# Mutating a helical minibinder against a fish superoxide dismutase

The target was a protein annotated as superoxide dismutase, from the bony fish group Euteleosteomorpha. Its site was a mostly helical surface, with a hydrophobic patch bordered by lysines, histidines and an arginine. All structures and binding changes described here came from computer predictions rather than experiments.

Target sequence: MSRRESPPPPPPPPQLLGGQRGECEDRPERAEPLSDAEREIIQDTWGHVYKSCEDVGVSVLIRFFINFPSAKQYFSQFRDMDDPEEMEQNSQLRQHACRVMNALNTVVENLNDPEKVSSVLALVGKAHALKHKVEPIYFKILCGVILEVLSEDFPDYFPAEVQVVWVKLMGALYWHVTGAYTEAGWLQVSSSAV

Starting 85-residue binder: NLEELFEEYLEKLKEIFEYLLEKGGDDEELIEAFFDFAMEFYDELEDIDDDDDEAWDFWFEFLLIFVDLKSEFKKKIKKRRKRRQ

This is the structural model for those sequences.
């Protein structure tokens, strides 16, 4: 008699007005590829951030969980943790923060190979859709939190023109993730349109 | 354990890579096989290692190795098609 109980089905994605088909209706428009200059901006500014990547990642996760506590539903070890000081000292949270930052670092290091970036994000996205049943909107929220932390903690490296480029990067990341969710069958496929 | 399981799945991936090259398979067939192996590997990692992040590190490394192999595979099938033209 296993305790293996299926998690509840994921809630449906946010609906667009009138859109009820089986496609992901709030998927962002595909962004234009980053230019060589834009990739250099990302890589240069990231180099300054990554020197403190564990602490930066911890700040990201704390802000994510404090401002969007529903995200904790996917982390049994953090579900009942509400104190930011406790979060900051928790070794499991710090390990997860490093994992998030290392995944982002892999993307940034490989920006000059867009097919590699696409493949990594597609596979990570599929794993989250199929194994963890994470609502894809939490990736968009996490991207926004990352931008806030970077801009606030590194203001000298994130003037407005740099922030625009990072927003473009985050949009591209989310586009790849939502594509992976669609391919994994997360959203209702138009099987009735046979 | 984790390291032995990781090597087992790398061997599976290497075997399908060579098979598809020999049989004239394409990169979509390799991607499908990899996805199946990656998800199976993930399930086995969860069974062996609790919620320790070490299992995720092995799985992520497997993904990175696959992405490099996919690039290599595309180069090899491109050479194969040019020679047969």

The binder presented its second and third helices to the site, covering target A103, V120, L123, V124 and A127 with nonpolar side chains and pairing acidic ones with target R99, K116 and K131. Each variant was made from the running best and compared with it.

## F60H

Binder F60, on helix 3, lay against target A103, T106, V120 and V124. Changing it to histidine was predicted to be harmful. No reliable binding pose emerged, possibly because the smaller, more polar ring suited this largely nonpolar patch poorly.

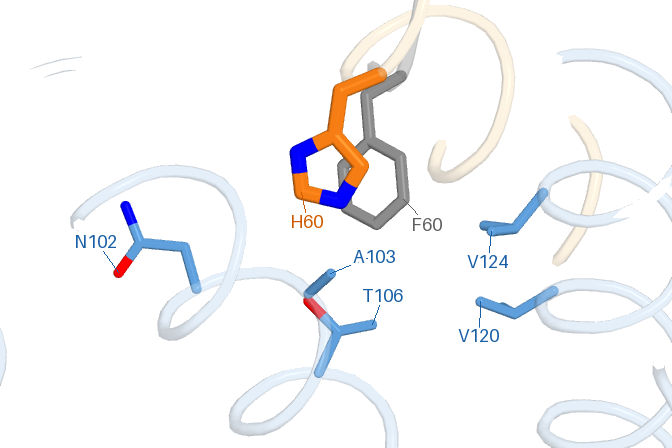
F60H beside target A103, T106, V120 and V124, with the old side chain in gray, the new one in orange and target residues in blue. These views use one predicted model apiece and draw its polar contacts as dashes; the text follows the consensus of the predictions, so the two can differ.

## F60D

The same phenylalanine, covering the same patch, was next replaced with aspartate. Predicted affinity fell sharply, and the binder again could not be placed with confidence. Aspartate lacks the broad nonpolar surface of a ring, and burying its charge against two valines would probably be costly.

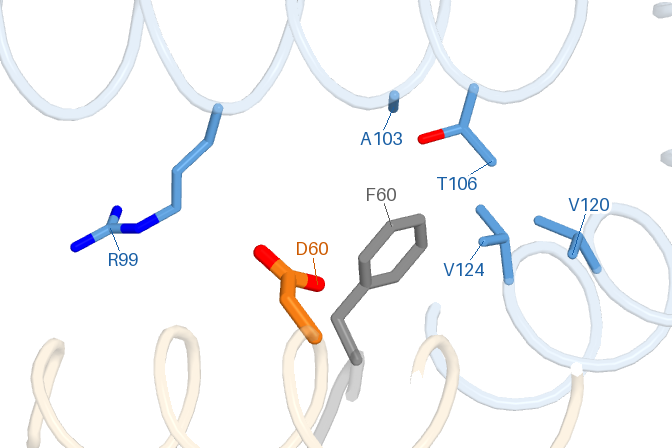
F60D with target R99, A103, T106, V120 and V124.

## D51Y

Binder D51, a loop residue that only grazed target Q92, became tyrosine. Predicted affinity stayed about level, so the mutation was not kept. The tyrosine reached target F75, H128 and H132 and hydrogen-bonded to H128. Elsewhere, binder L63 met target V120, while binder K70 lost its salt bridge to target E115. The added contacts brought no clear net benefit.

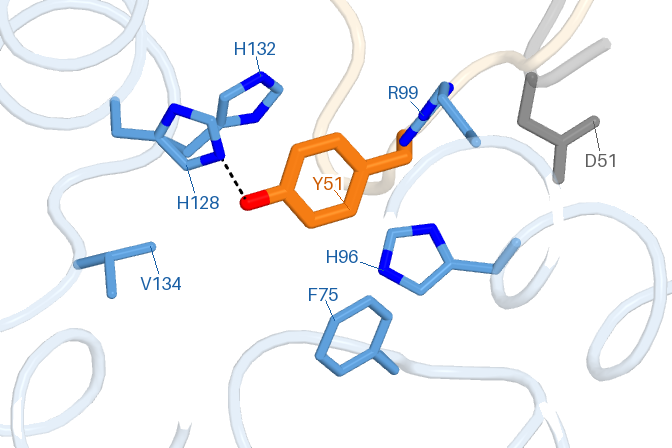
D51Y near target F75, H128 and H132, with the old binder superimposed on the new pose.

## E32D

Binder E32, on helix 2, had no lasting contact with the target and was shortened to aspartate. This was expected to help, and the variant became the running best.

D32 had no consistent partner in this variant either. Binder L63 gained contact with target V120, and the bridge from binder K70 to target E115 disappeared, but both changes had also accompanied the neutral D51Y. The contacts therefore did not explain the gain.

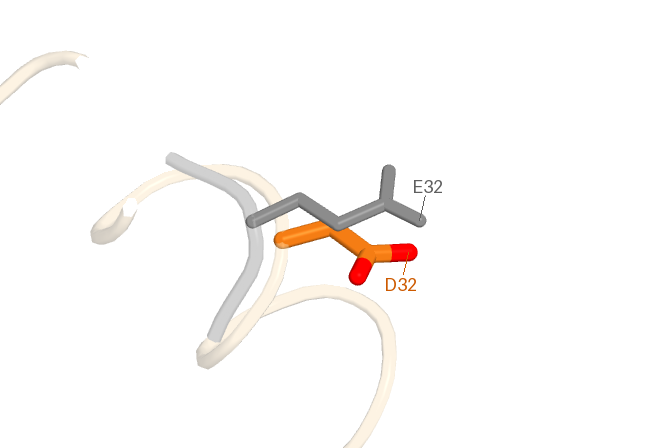
E32D, with no target residue near enough to draw.

## F35L

With E32D in place, binder F35, which rested on target K126 from helix 2, was changed to leucine. The mutation was predicted to be very harmful. Leucine still touched K126, and binder Y42 gained packing against target H132, so no lost partner accounted for the drop. The larger, flatter ring may simply have filled the space better.

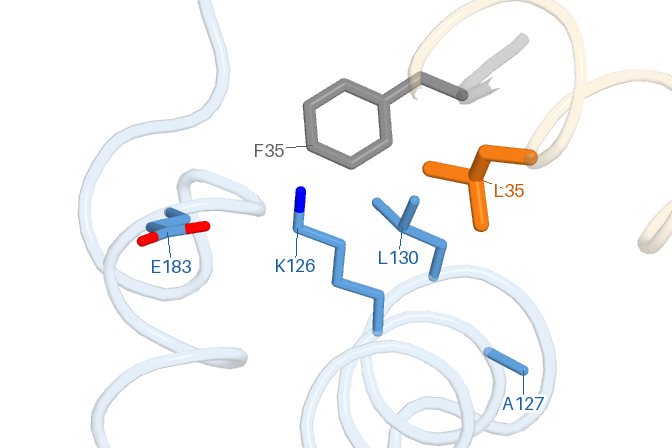
F35L among target K126, A127, L130 and E183.

## L63E

Glutamate replaced binder L63, a helix 3 residue lying against target V120 and L123. Predicted affinity fell steeply, and no dependable pose was found. The likely problem was a carboxylate facing hydrocarbon side chains that could not make up for its lost water.

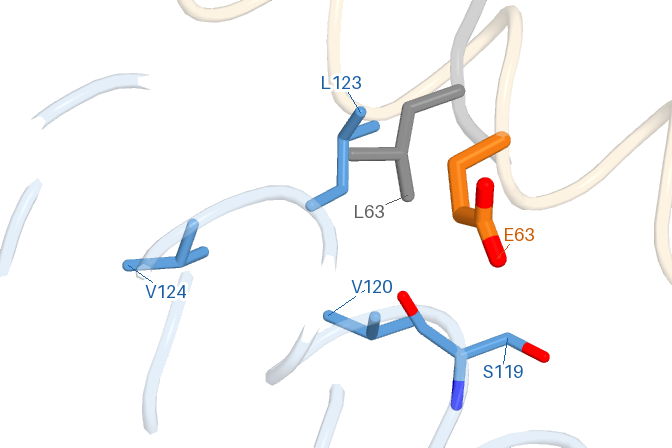
L63E facing target S119, V120, L123 and V124.

## Y42E

Binder Y42, on helix 2, leaned on target K131 and hydrogen-bonded to target H132. Mutating it to glutamate was expected to hurt badly.

E42 kept contact with K131 and formed a salt bridge to it, but the H132 bond vanished and the binder shifted. Binder D57, L63 and V67 gained contacts with target R99, V124 and V120, respectively. Meanwhile, binder M39 left target A127, binder D43 lost its own bridge to K131, and binder D53 lost a backbone hydrogen bond to R99. The new ion pair apparently just displaced an existing one, at the cost of a ring that helped set the pose.

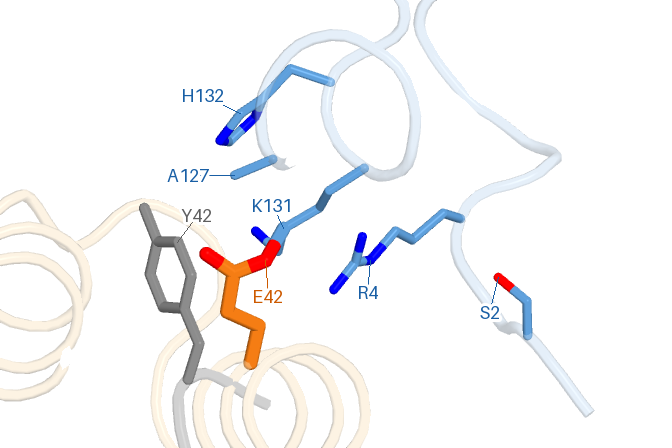
Y42E near target A127, K131 and H132.

## F60H on the E32D background

Histidine was tried again at binder F60, which now contacted target A103, T106 and V120. This time the fall in predicted affinity was large. The pose was again uncertain, suggesting that E32D had done nothing to relax the preference for a nonpolar ring here.

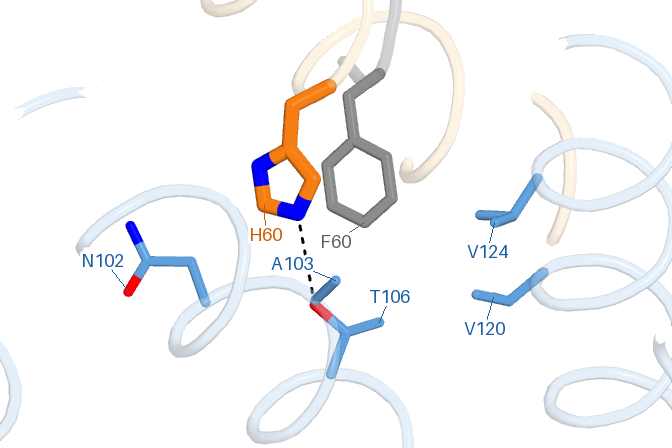
F60H on the E32D background, beside target A103, T106, V120 and V124.

## W56Q

Binder W56, on helix 3, spanned target M1, R99, V124 and H128. Swapping it for glutamine was predicted to be strongly harmful and left no trustworthy pose. An indole can lie against arginine, histidine and aliphatic side chains alike, and a small, flexible amide probably could not cover that mixed surface.

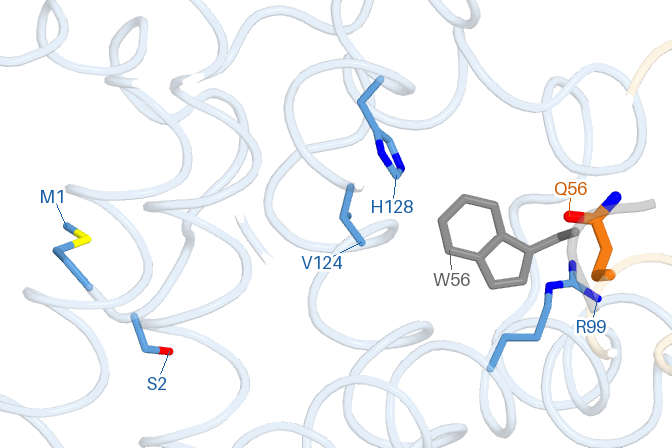
W56Q with target M1, R99, V124 and H128.

## D43Q

Binder D43, whose carboxylate paired with target K131 from helix 2, became glutamine. Predicted affinity fell. The neutral side chain held no steady contact with the target, which suggested that the salt bridge had been contributing.

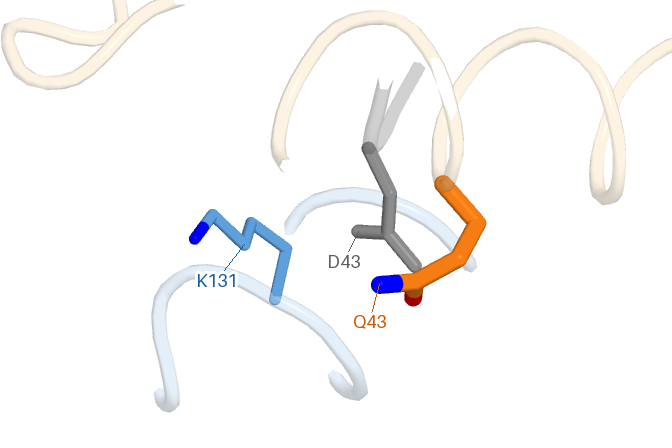
D43Q next to target K131.

## E46T

One turn along helix 2, binder E46 also formed a salt bridge with target K131. Threonine there was predicted to be harmless, but offered no advantage and was not kept.

T46 touched K131 and hydrogen-bonded to it, while binder Y42 gained packing on target H132 and binder L63 lost target V120. The hydrogen bond may have been an adequate substitute, with binder D43 still supplying a negative charge.

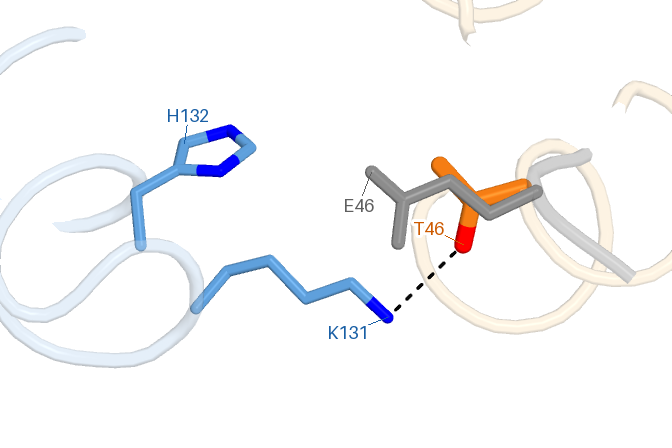
E46T beside target K131 and H132.

## E54I

Isoleucine replaced binder E54, a helix 3 residue that only brushed target R99. Predicted affinity hardly moved, and the running best stood. I54 found no stable partner, and binder M39 lost contact with target A127. The position seemed too peripheral for this change to matter much.

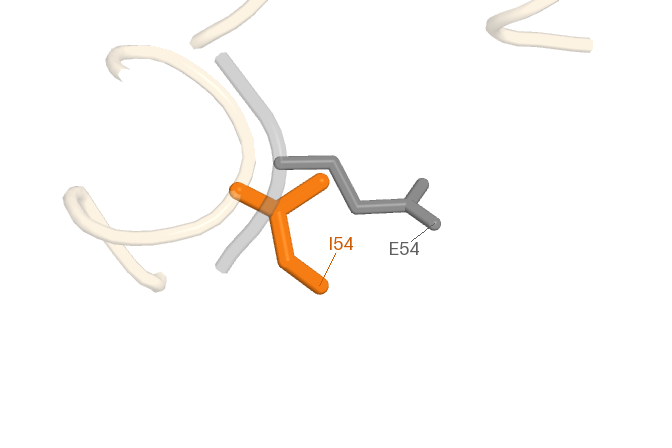
E54I, with no target residue within drawing range.

## V67A

Binder V67, farther along helix 3, sat against target K116 and S119. Trimming it to alanine was expected to hurt. Alanine kept K116 but no longer reached S119. Binder Y42 and L64 picked up packing on target H132 and T106, respectively, which apparently did not offset the missing bulk.

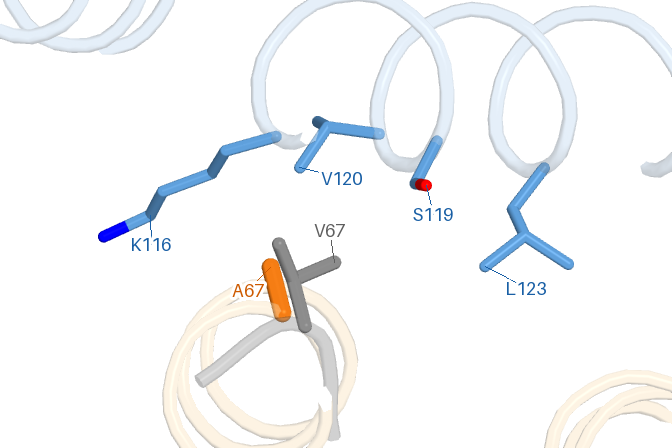
V67A with target K116, S119, V120 and L123.

## V67K

The same valine, next to target K116 and S119, was then changed to lysine. Predicted affinity fell a long way, with no convincing pose to inspect. Repulsion from K116 was a plausible cause, as was the poor fit of a long, charged chain in a spot suited to a compact nonpolar one.

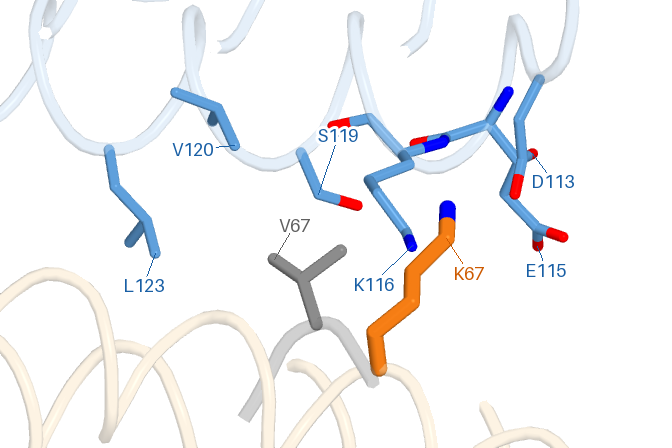
V67K near target E115, K116, S119 and V120.

## L63I

Binder L63, in contact with target V120 and L123, was changed to its isomer isoleucine. Predicted affinity rose substantially, making E32D/L63I the running best.

I63 itself retained only L123, and the gains appeared elsewhere: binder Y42, D57 and L64 packed against target H132, R99 and T106, respectively. Unlike glutamate, isoleucine kept the position nonpolar, and branching closer to the backbone may have let helix 3 settle better. Each of those contacts had also appeared in a poorer variant, however, so none explained the gain alone.

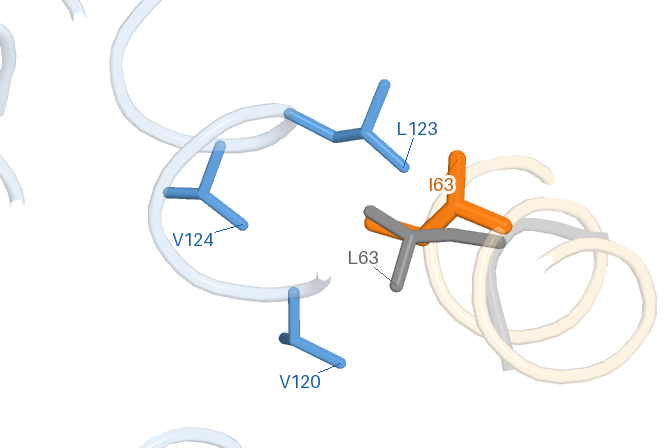
L63I facing target V120, L123 and V124.

## L69K

Binder L69, on helix 3, made no regular contact with the target and was replaced by lysine. The mutation was predicted to be helpful and was carried forward.

K69 also stayed off the target. On helix 2, binder I31 gained contacts with target S119 and L123, binder E28 approached the like-charged target E183, and binder E46 lost its packing on target K131 while keeping the salt bridge. The benefit was probably indirect, perhaps through a small adjustment between the binder's helices.

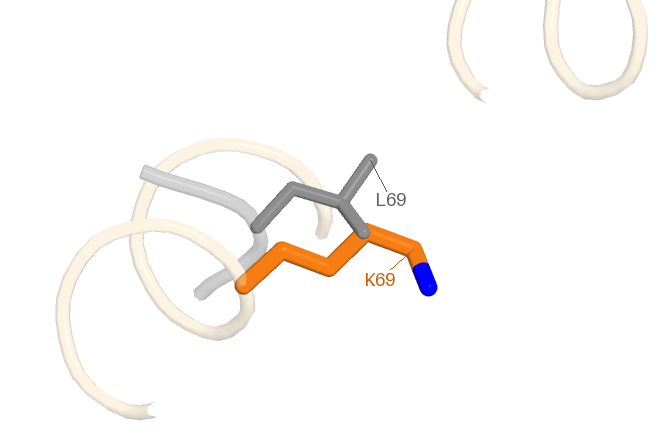
L69K, with no target residue close enough to show.

## The overall best: E32D/L63I/L69K

The best design carried these three mutations, and its predicted affinity was far above that of the start. Its interface was modelled with confidence, and binder D32 now formed a salt bridge with target K126, though it also lay near the like-charged target E183.

Final sequence: NLEELFEEYLEKLKEIFEYLLEKGGDDEELIDAFFDFAMEFYDELEDIDDDDDEAWDFWFEFILIFVDKKSEFKKKIKKRRKRRQ

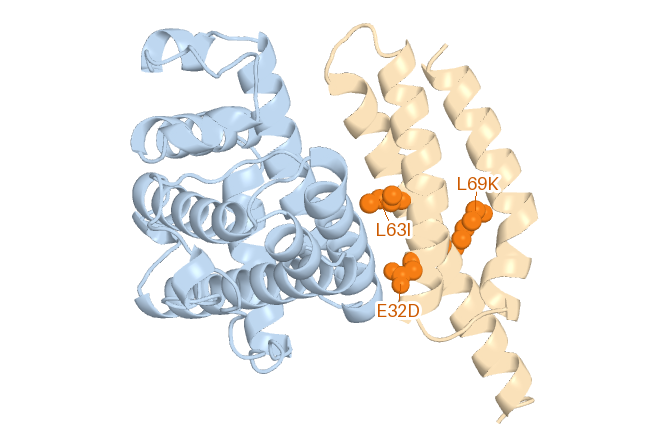
The whole final complex, with the target in pale blue, the binder in pale orange and the E32D/L63I/L69K side chains as orange spheres.

## What this target wants from a binder

The predictions favored a nonpolar face on binder helix 3: tryptophan at 56 against target R99 and H128, phenylalanine at 60 over target A103, V120 and V124, isoleucine at 63 on target L123, and valine at 67 by target K116 and S119. On helix 2, they favored aromatic rings, with binder F35 against target K126 and binder Y42 at target K131 and H132.

Around that core, the best design paired acidic side chains with target R99, K116, K126 and K131. Aspartate was preferred to glutamine at binder position 43, whereas 46, 51 and 54 each tolerated the substitution tried. Binder D32 and K69 were favored too, for less clear reasons.

The predictions argued against putting polar or charged residues into the core, shrinking binder F35 or V67, and trading the ring of binder Y42 for another salt bridge.